# Nanobody mutations against ribosomal protein L30e

The target is the archaeal 50S ribosomal protein L30e: MDEARALKVAVDTGKVIFGIRRTKMAANEKKARLLVVASNCPDVELKSFRGVKVHAFRGTNAELGAACGVPFSVSALAVLDPGESNILSL

The starting nanobody, numbered sequentially along its chain, is: QVQLQESGGGLVQPGGSLRLSCIASGRISSINFLGWFRQVPGKERTFVSGIVARPDESYYVNSVKGRFTISRDRAKNTVYLQMNSLKPEDTAVYYCAARLKGSPKLYWGQGTQVTVSS

Predicted structure:
Amino acid sequence: MDEARALKVAVDTGKVIFGIRRTKMAANEKKARLLVVASNCPDVELKSFRGVKVHAFRGTNAELGAACGVPFSVSALAVLDPGESNILSL
Amino acid sequence: QVQLQESGGGLVQPGGSLRLSCIASGRISSINFLGWFRQVPGKERTFVSGIVARPDESYYVNSVKGRFTISRDRAKNTVYLQMNSLKPEDTAVYYCAARLKGSPKLYWGQGTQVTVSS
């Protein structure tokens, strides 16, 4: 599975929210289908979040931002809608 | 192909406000990122604020949170940056930038100067 490709397709065709706070909100509101966390994400709660699948991205927050095609670092994100991506198979 | 044109820059005193506008034309329906970078002479362009589509959510660099507000008027194909509580450190050329879905390329406007002088 090319996680970077899956992320880009999810951002382009689905619905994705970025950032630790917004990811927690989406997860707590049961809107998130998947959480993705960067290897250097400082938030302990997200890494062990229950009730939503959590994928550990093999890269830093800078690399996760780049994989998503956004010009800012991403420590965590929530996939609300996978769109045309296979991102839920991670 | 996307064309971007900025306006609204100028000279203001510290604590003042400016509103930047950026009008987009061309393949605007494919834009998945639309926002602002800024550049101080001798340094690289750095991210300031942007809207990522689906859903349209706003993101900011930490140094401008609470002071700058980005918004988008899809009917006018325009993105705005409301800059409040301006500081001398905000002095820069501000560039509008866009990315189309499926492409890594950023499209740039020509820039508009913002000068905050004491």

All structures here are computed, and every binding outcome is a prediction drawn from them rather than a measurement.

## G102L

Gly102, in the nanobody's CDR3, makes a backbone hydrogen bond to the target's Asp12. What happens when it becomes leucine?

Prediction: Modelled binding is stronger, and this variant becomes the template, the design on which further mutations are made. Leu102 keeps the bond and packs against the target's Val9 and Asp12, probably adding nonpolar contact with a helix that glycine cannot offer.

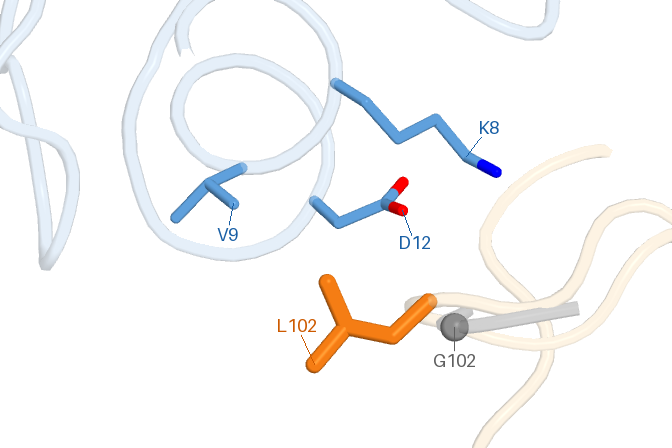
G102L beside the target's Lys8, Val9 and Asp12, with the old side chain gray, the new one orange and target residues blue. Here and below, any dashes link polar atoms that lie close in one sampled model; the text counts only contacts that most of the models share.

## V52F

Val52, in CDR2, rests against the target's Phe18, Val70 and Phe72. How does phenylalanine fare in this hydrophobic patch?

Prediction: The variant is far less likely to bind, by the model, so valine stays. Phe52 contacts Val70 and Phe72 but not Phe18. The binder's Arg54 loses its backbone bond to Val16, and its Arg99 stops packing on Gly69. The ring may be too bulky, shifting the surrounding loops.

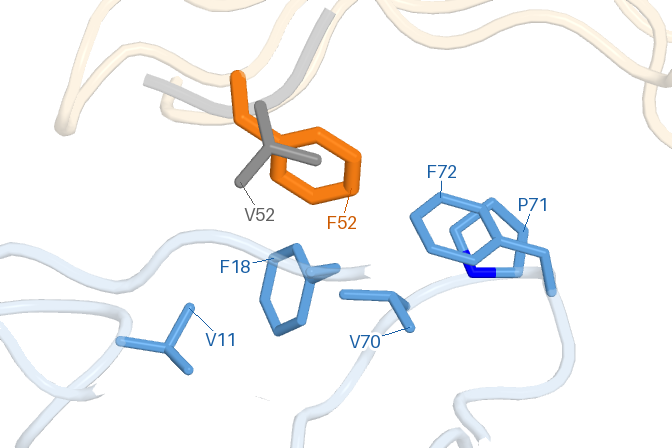
V52F among the target's Val11, Phe18, Val70, Pro71 and Phe72.

## P55S

Pro55, also in CDR2, packs against Ile17 on a target strand. What does serine do here?

Prediction: The modelled interface improves, and P55S joins G102L in the template. Ser55 only grazes the target's Lys15, Val16 and Ile17. The binder's Arg54 gains packing on Asp12 but loses its backbone bond to Val16, while Val52 loses contact with Phe72. These exchanges do not clearly explain the gain, though removing proline's rigid ring may let the loop settle differently.

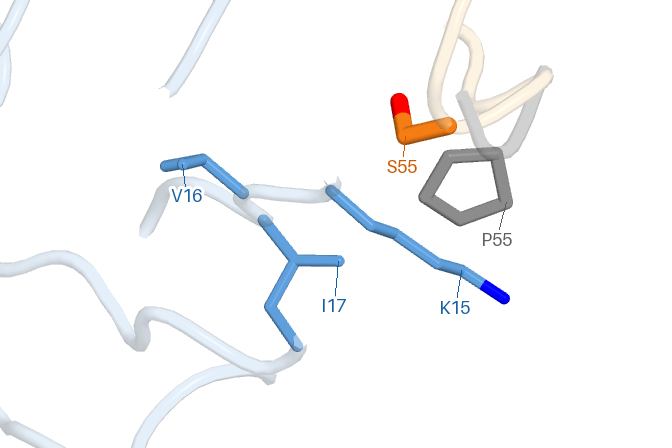
P55S next to the target's Lys15, Val16 and Ile17.

## V52F with Ser55 in place

In this template, the binder's Val52 only brushes the target's Val11, Phe18 and Val70. Does phenylalanine behave differently now?

Prediction: Computed affinity is again much lower, and Val52 remains. Phe52 packs on those residues and Phe72, and the binder's Arg54 and Leu102 reach Thr13. However, its Phe33 comes off Pro71, Arg54 stops packing on Asp12, and Arg99 loses a salt bridge to Asp12. The ring seems to win local contact at the expense of the wider fit.

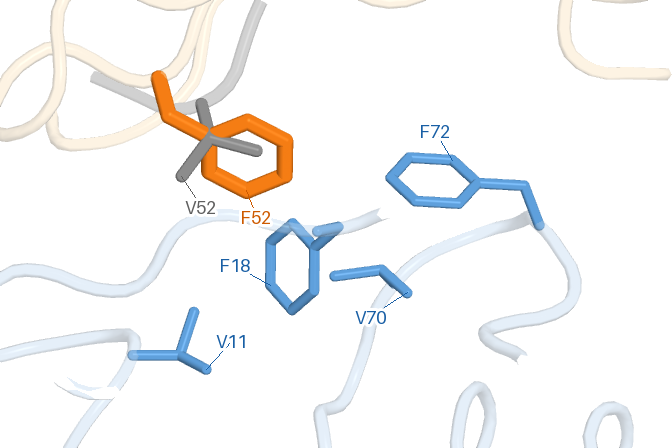
V52F with the target's Val11, Phe18, Val70 and Phe72.

## L34I

Leu34, in CDR1, has no consistent contact with the target. Does switching to isoleucine matter?

Prediction: Modelled binding is essentially unchanged, and the template keeps leucine. Ile34 makes no lasting contact either, so this conservative swap probably leaves the binding surface alone.

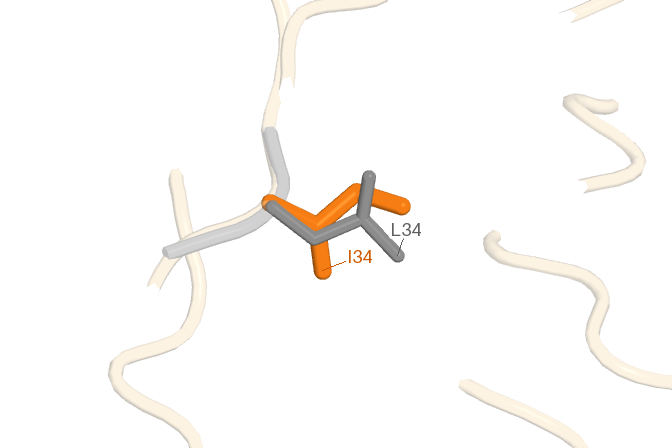
L34I, with no target residue near enough to be drawn.

## E57I

Glu57, in CDR2, packs on the target's Ile17 and forms a salt bridge with its Arg22. What follows from trading it for isoleucine?

Prediction: Computed affinity stays about level, and Glu57 is retained. Ile57 packs against both Ile17 and Arg22, while the binder's Asn32 loses a hydrogen bond to Asp12 and its Tyr59 stops packing on Arg22. Nonpolar contact may roughly compensate for the missing charge pair.

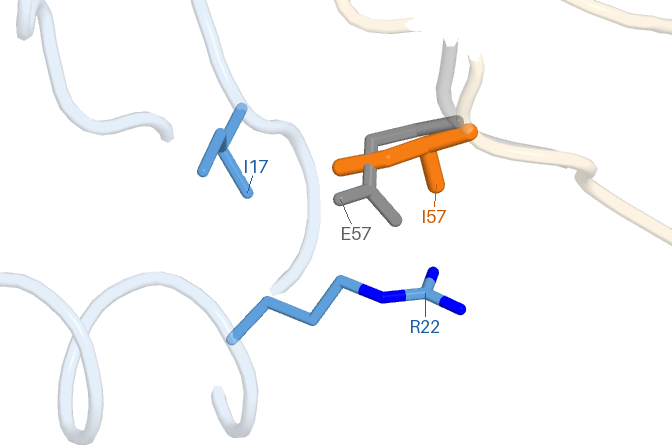
E57I facing the target's Ile17 and Arg22.

## N32H

Asn32, in CDR1, lies against the target's Asp12 and hydrogen-bonds to it. How does histidine compare?

Prediction: Modelled binding is weaker, so asparagine stays. His32 still packs on Asp12, but its hydrogen bond goes to that residue's backbone. The larger ring probably suits this spot less well than a compact amide.

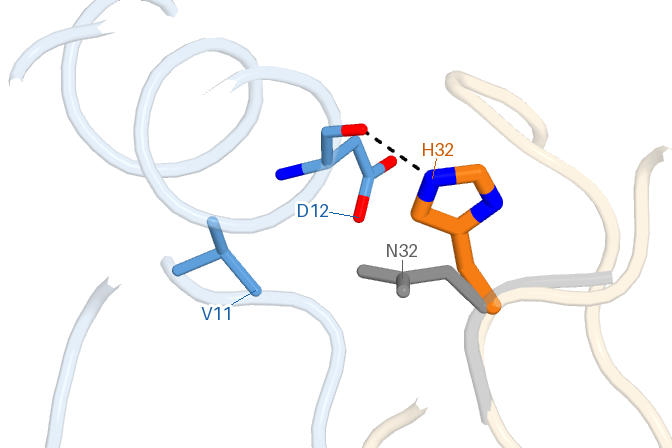
N32H near the target's Val11 and Asp12.

## R99Q

Arg99, in CDR3, forms a salt bridge with the target's Asp12, packs on Gly69 and hydrogen-bonds to its backbone. It also sits near the like-charged Lys8. What is the effect of a neutral glutamine?

Prediction: By the model, binding becomes far less likely, and the template keeps arginine. The variant has no reliable placement on the target, so its contacts cannot be read. Arginine's charge and reach probably matter more than any repulsion from Lys8.

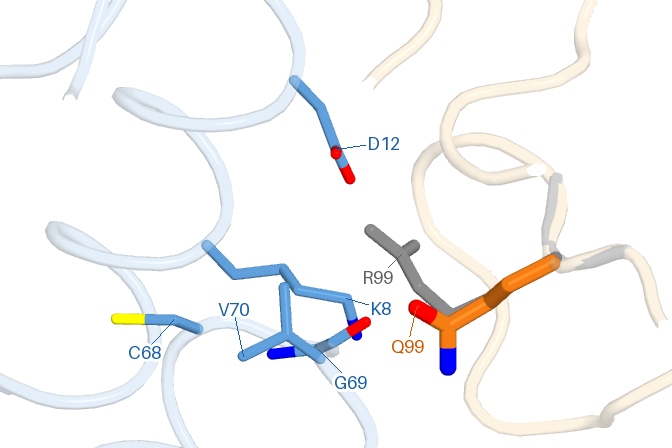
R99Q in superimposed designs, with the target's Lys8, Asp12, Cys68, Gly69 and Val70.

## Y59F

Tyr59, in CDR2, packs against the target's Phe18, Arg22 and Phe72 and hydrogen-bonds to the Phe18 backbone. What changes when phenylalanine removes its hydroxyl?

Prediction: The modelled interface deteriorates sharply, and Tyr59 stays. Phe59 still packs on Phe18 and Phe72 but loses the hydrogen bond and the Arg22 contact. Elsewhere in the binder, Val52 and Glu57 gain packing and Asn32 loses some. The hydroxyl likely fastens the ring to the target's strand.

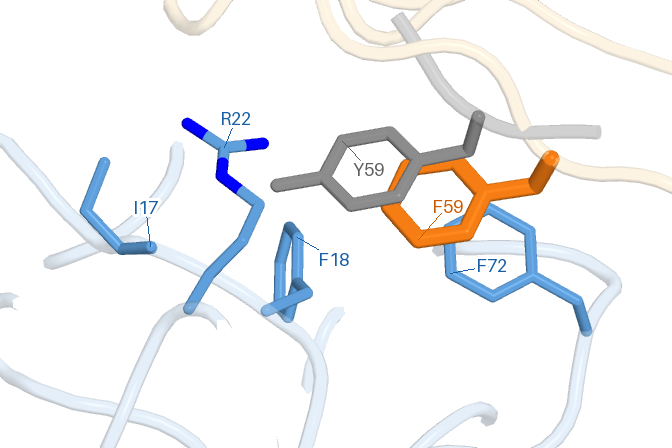
Y59F with the target's Ile17, Phe18, Arg22 and Phe72.

## L102G

The binder's Leu102 now packs on the target's Lys8, Val9 and Asp12, besides making its backbone bond to Asp12. What does a return to glycine do?

Prediction: Computed affinity is lower, so leucine is kept. Gly102 preserves the bond but none of the packing. The binder's Asn32 also stops packing on Asp12, while Arg54 picks up Thr13. Together with G102L, this suggests that the leucine side chain itself contributes.

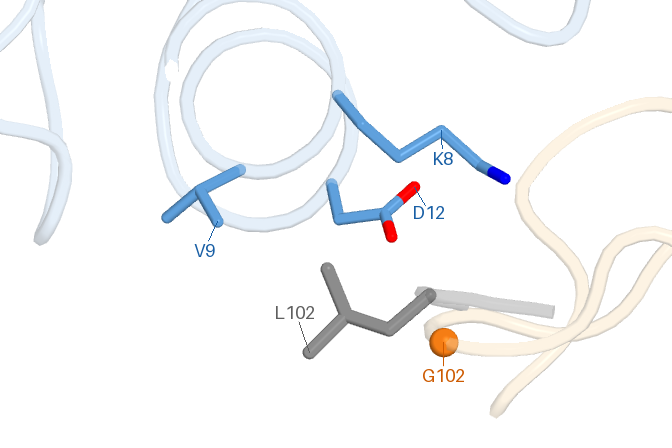
L102G beside the target's Lys8, Val9 and Asp12.

## S58D

Ser58, in CDR2, hydrogen-bonds through its backbone to the target's Arg22. How does a negatively charged aspartate fare?

Prediction: The variant is less likely to bind, by the model, and is set aside. Asp58 keeps the backbone bond but forms no salt bridge with Arg22. The contacts do not account for the decline.

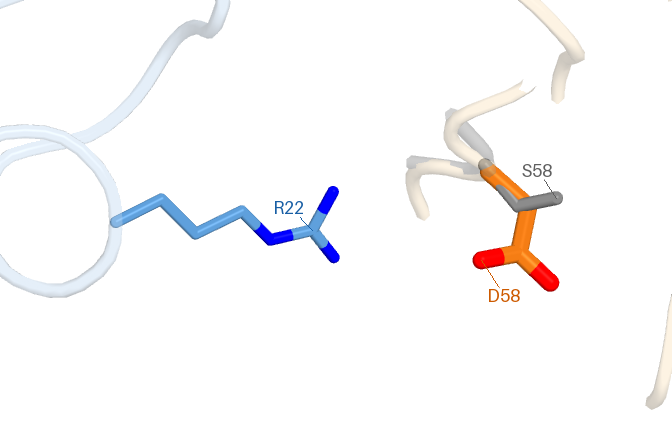
S58D and the target's Arg22.

## K101S

Lys101, in CDR3, makes only glancing contact with the target's Asp12. What if it is shortened to serine?

Prediction: Modelled binding is much the same, and the template is unchanged. Ser101 touches Asp12 just as lightly, and the binder's Arg54 gains packing on Thr13. The lysine's charge appears to add little, even near an acidic residue.

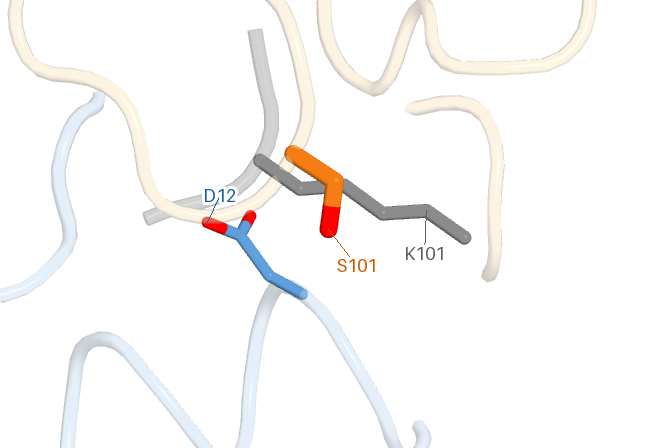
K101S near the target's Asp12.

## F33Y

Phe33, in CDR1, packs against Pro71 in a target loop. What does the added hydroxyl of tyrosine bring?

Prediction: Computed binding is weaker, and Phe33 stays. Tyr33 still rests on Pro71 and gains no hydrogen bond to the target. The contacts show no clear cause, but a polar group without a partner may be costly here.

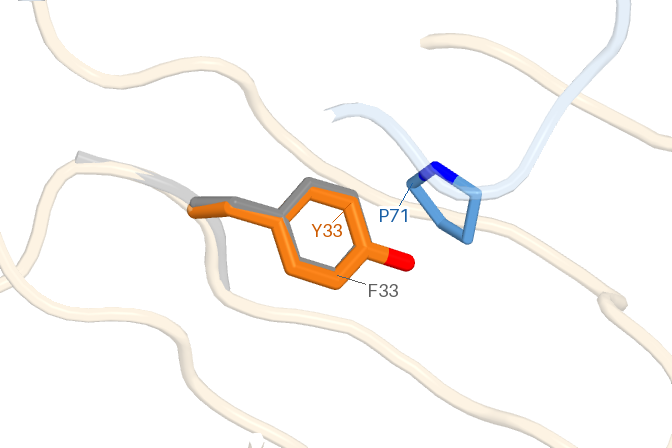
F33Y against the target's Pro71.

## F33N

How does a small, polar asparagine do in place of the binder's Phe33, whose ring lies on the target's Pro71?

Prediction: The model rates this variant far less likely to bind, so it is dropped. No dependable arrangement of the complex emerges. Aromatic rings pack well on proline, and the two mutations at this position suggest that a fully nonpolar ring suits it best.

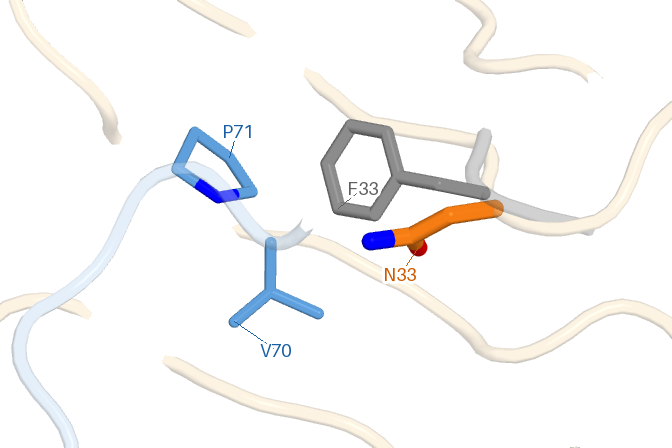
F33N in superimposed designs, with the target's Val70 and Pro71.

## S58W

The binder's Ser58 meets the target through its backbone bond to Arg22. What happens with tryptophan there?

Prediction: Modelled affinity is much lower, and serine remains. Trp58 holds the same bond and adds no packing, so the contacts again leave the loss unexplained. Both replacements are larger than serine and may disturb the local shape of CDR2.

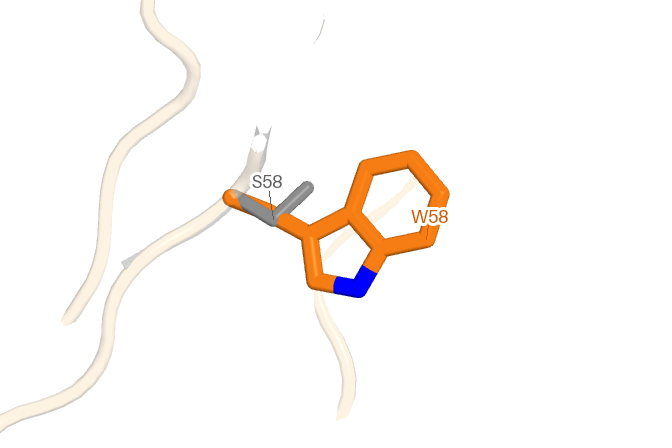
S58W, with no target residue drawn nearby.

## N32Y

The binder's Asn32 packs on and hydrogen-bonds to the target's Asp12. How does tyrosine serve in that role?

Prediction: The computed interface deteriorates markedly, and Asn32 is kept. Tyr32 leaves Asp12 and packs on Val11. The binder's Arg54 loses its Asp12 packing and a bond to the Thr13 backbone, and Leu102 loses Val9, though Glu57 gains packing on Arg22. As with histidine, a ring seems to fit poorly, and this bigger one also unsettles its neighbors.

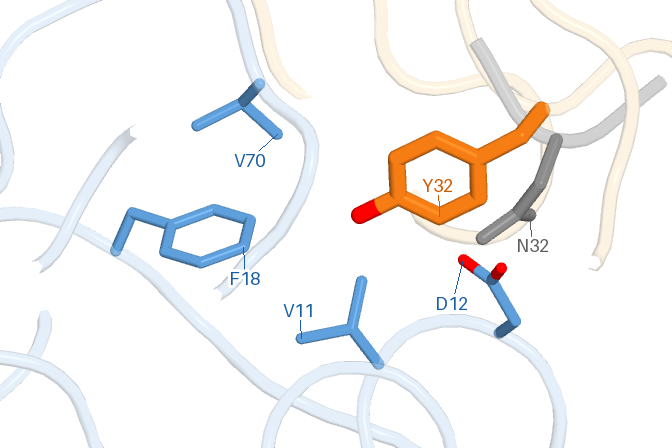
N32Y among the target's Val11, Asp12, Phe18 and Val70.

## R99A

The binder's Arg99 links the target's Asp12 and Gly69 while lying close to Lys8. What results from trimming it to alanine?

Prediction: Modelled binding is far weaker, and arginine stays. The nanobody takes up a different position, in which Ala99 merely skims the target's Ala66. Along with R99Q, this suggests that arginine's long, charged side chain helps fix the binder's orientation.

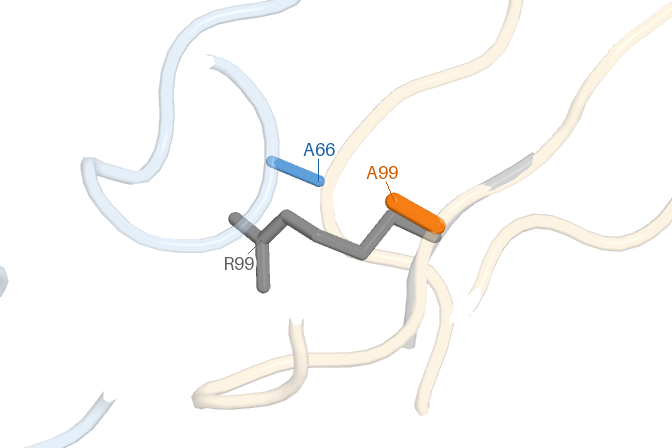
R99A in superimposed designs, with the target's Ala66.

## What the predictions favor against L30e

The best design carries G102L and P55S. Its predicted binding is much stronger than the starting nanobody's, and its interface is modelled with confidence.

Its sequence is: QVQLQESGGGLVQPGGSLRLSCIASGRISSINFLGWFRQVPGKERTFVSGIVARSDESYYVNSVKGRFTISRDRAKNTVYLQMNSLKPEDTAVYYCAARLKLSPKLYWGQGTQVTVSS

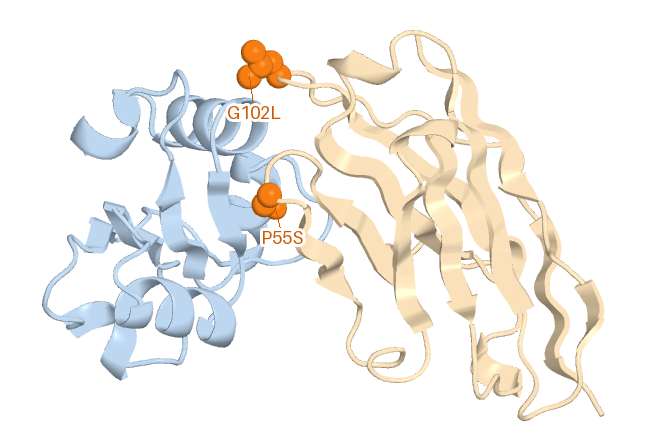
The whole final complex, with the target pale blue, the binder pale orange and the side chains that differ from the start as orange spheres.

Around the target's Asp12, the predictions favor a long, positive arginine at binder position 99, a compact asparagine at 32 and a leucine at 102 that lies along the helix. The binder's Arg54 adds bonds to the Thr13 and Gly14 backbone, though it is not varied here.

At the target's Pro71 and Phe72, they favor nonpolar rings: the binder's Phe33, alongside the untested framework residues Phe37 and Phe47. Position 59 calls for tyrosine, whose ring packs on Phe18, Arg22 and Phe72 while its hydroxyl reaches the Phe18 backbone. Nearby in CDR2, the model prefers valine at 52 and serine at 55 and 58. Binder positions 34, 57 and 101 each tolerate the one substitution tried.

The predictions argue against rings at 32 or 52, aspartate or tryptophan at 58, polar groups at 33, and any loss of Arg99 or the Tyr59 hydroxyl. Extra contact appears to help only when the rest of the interface can stay in place.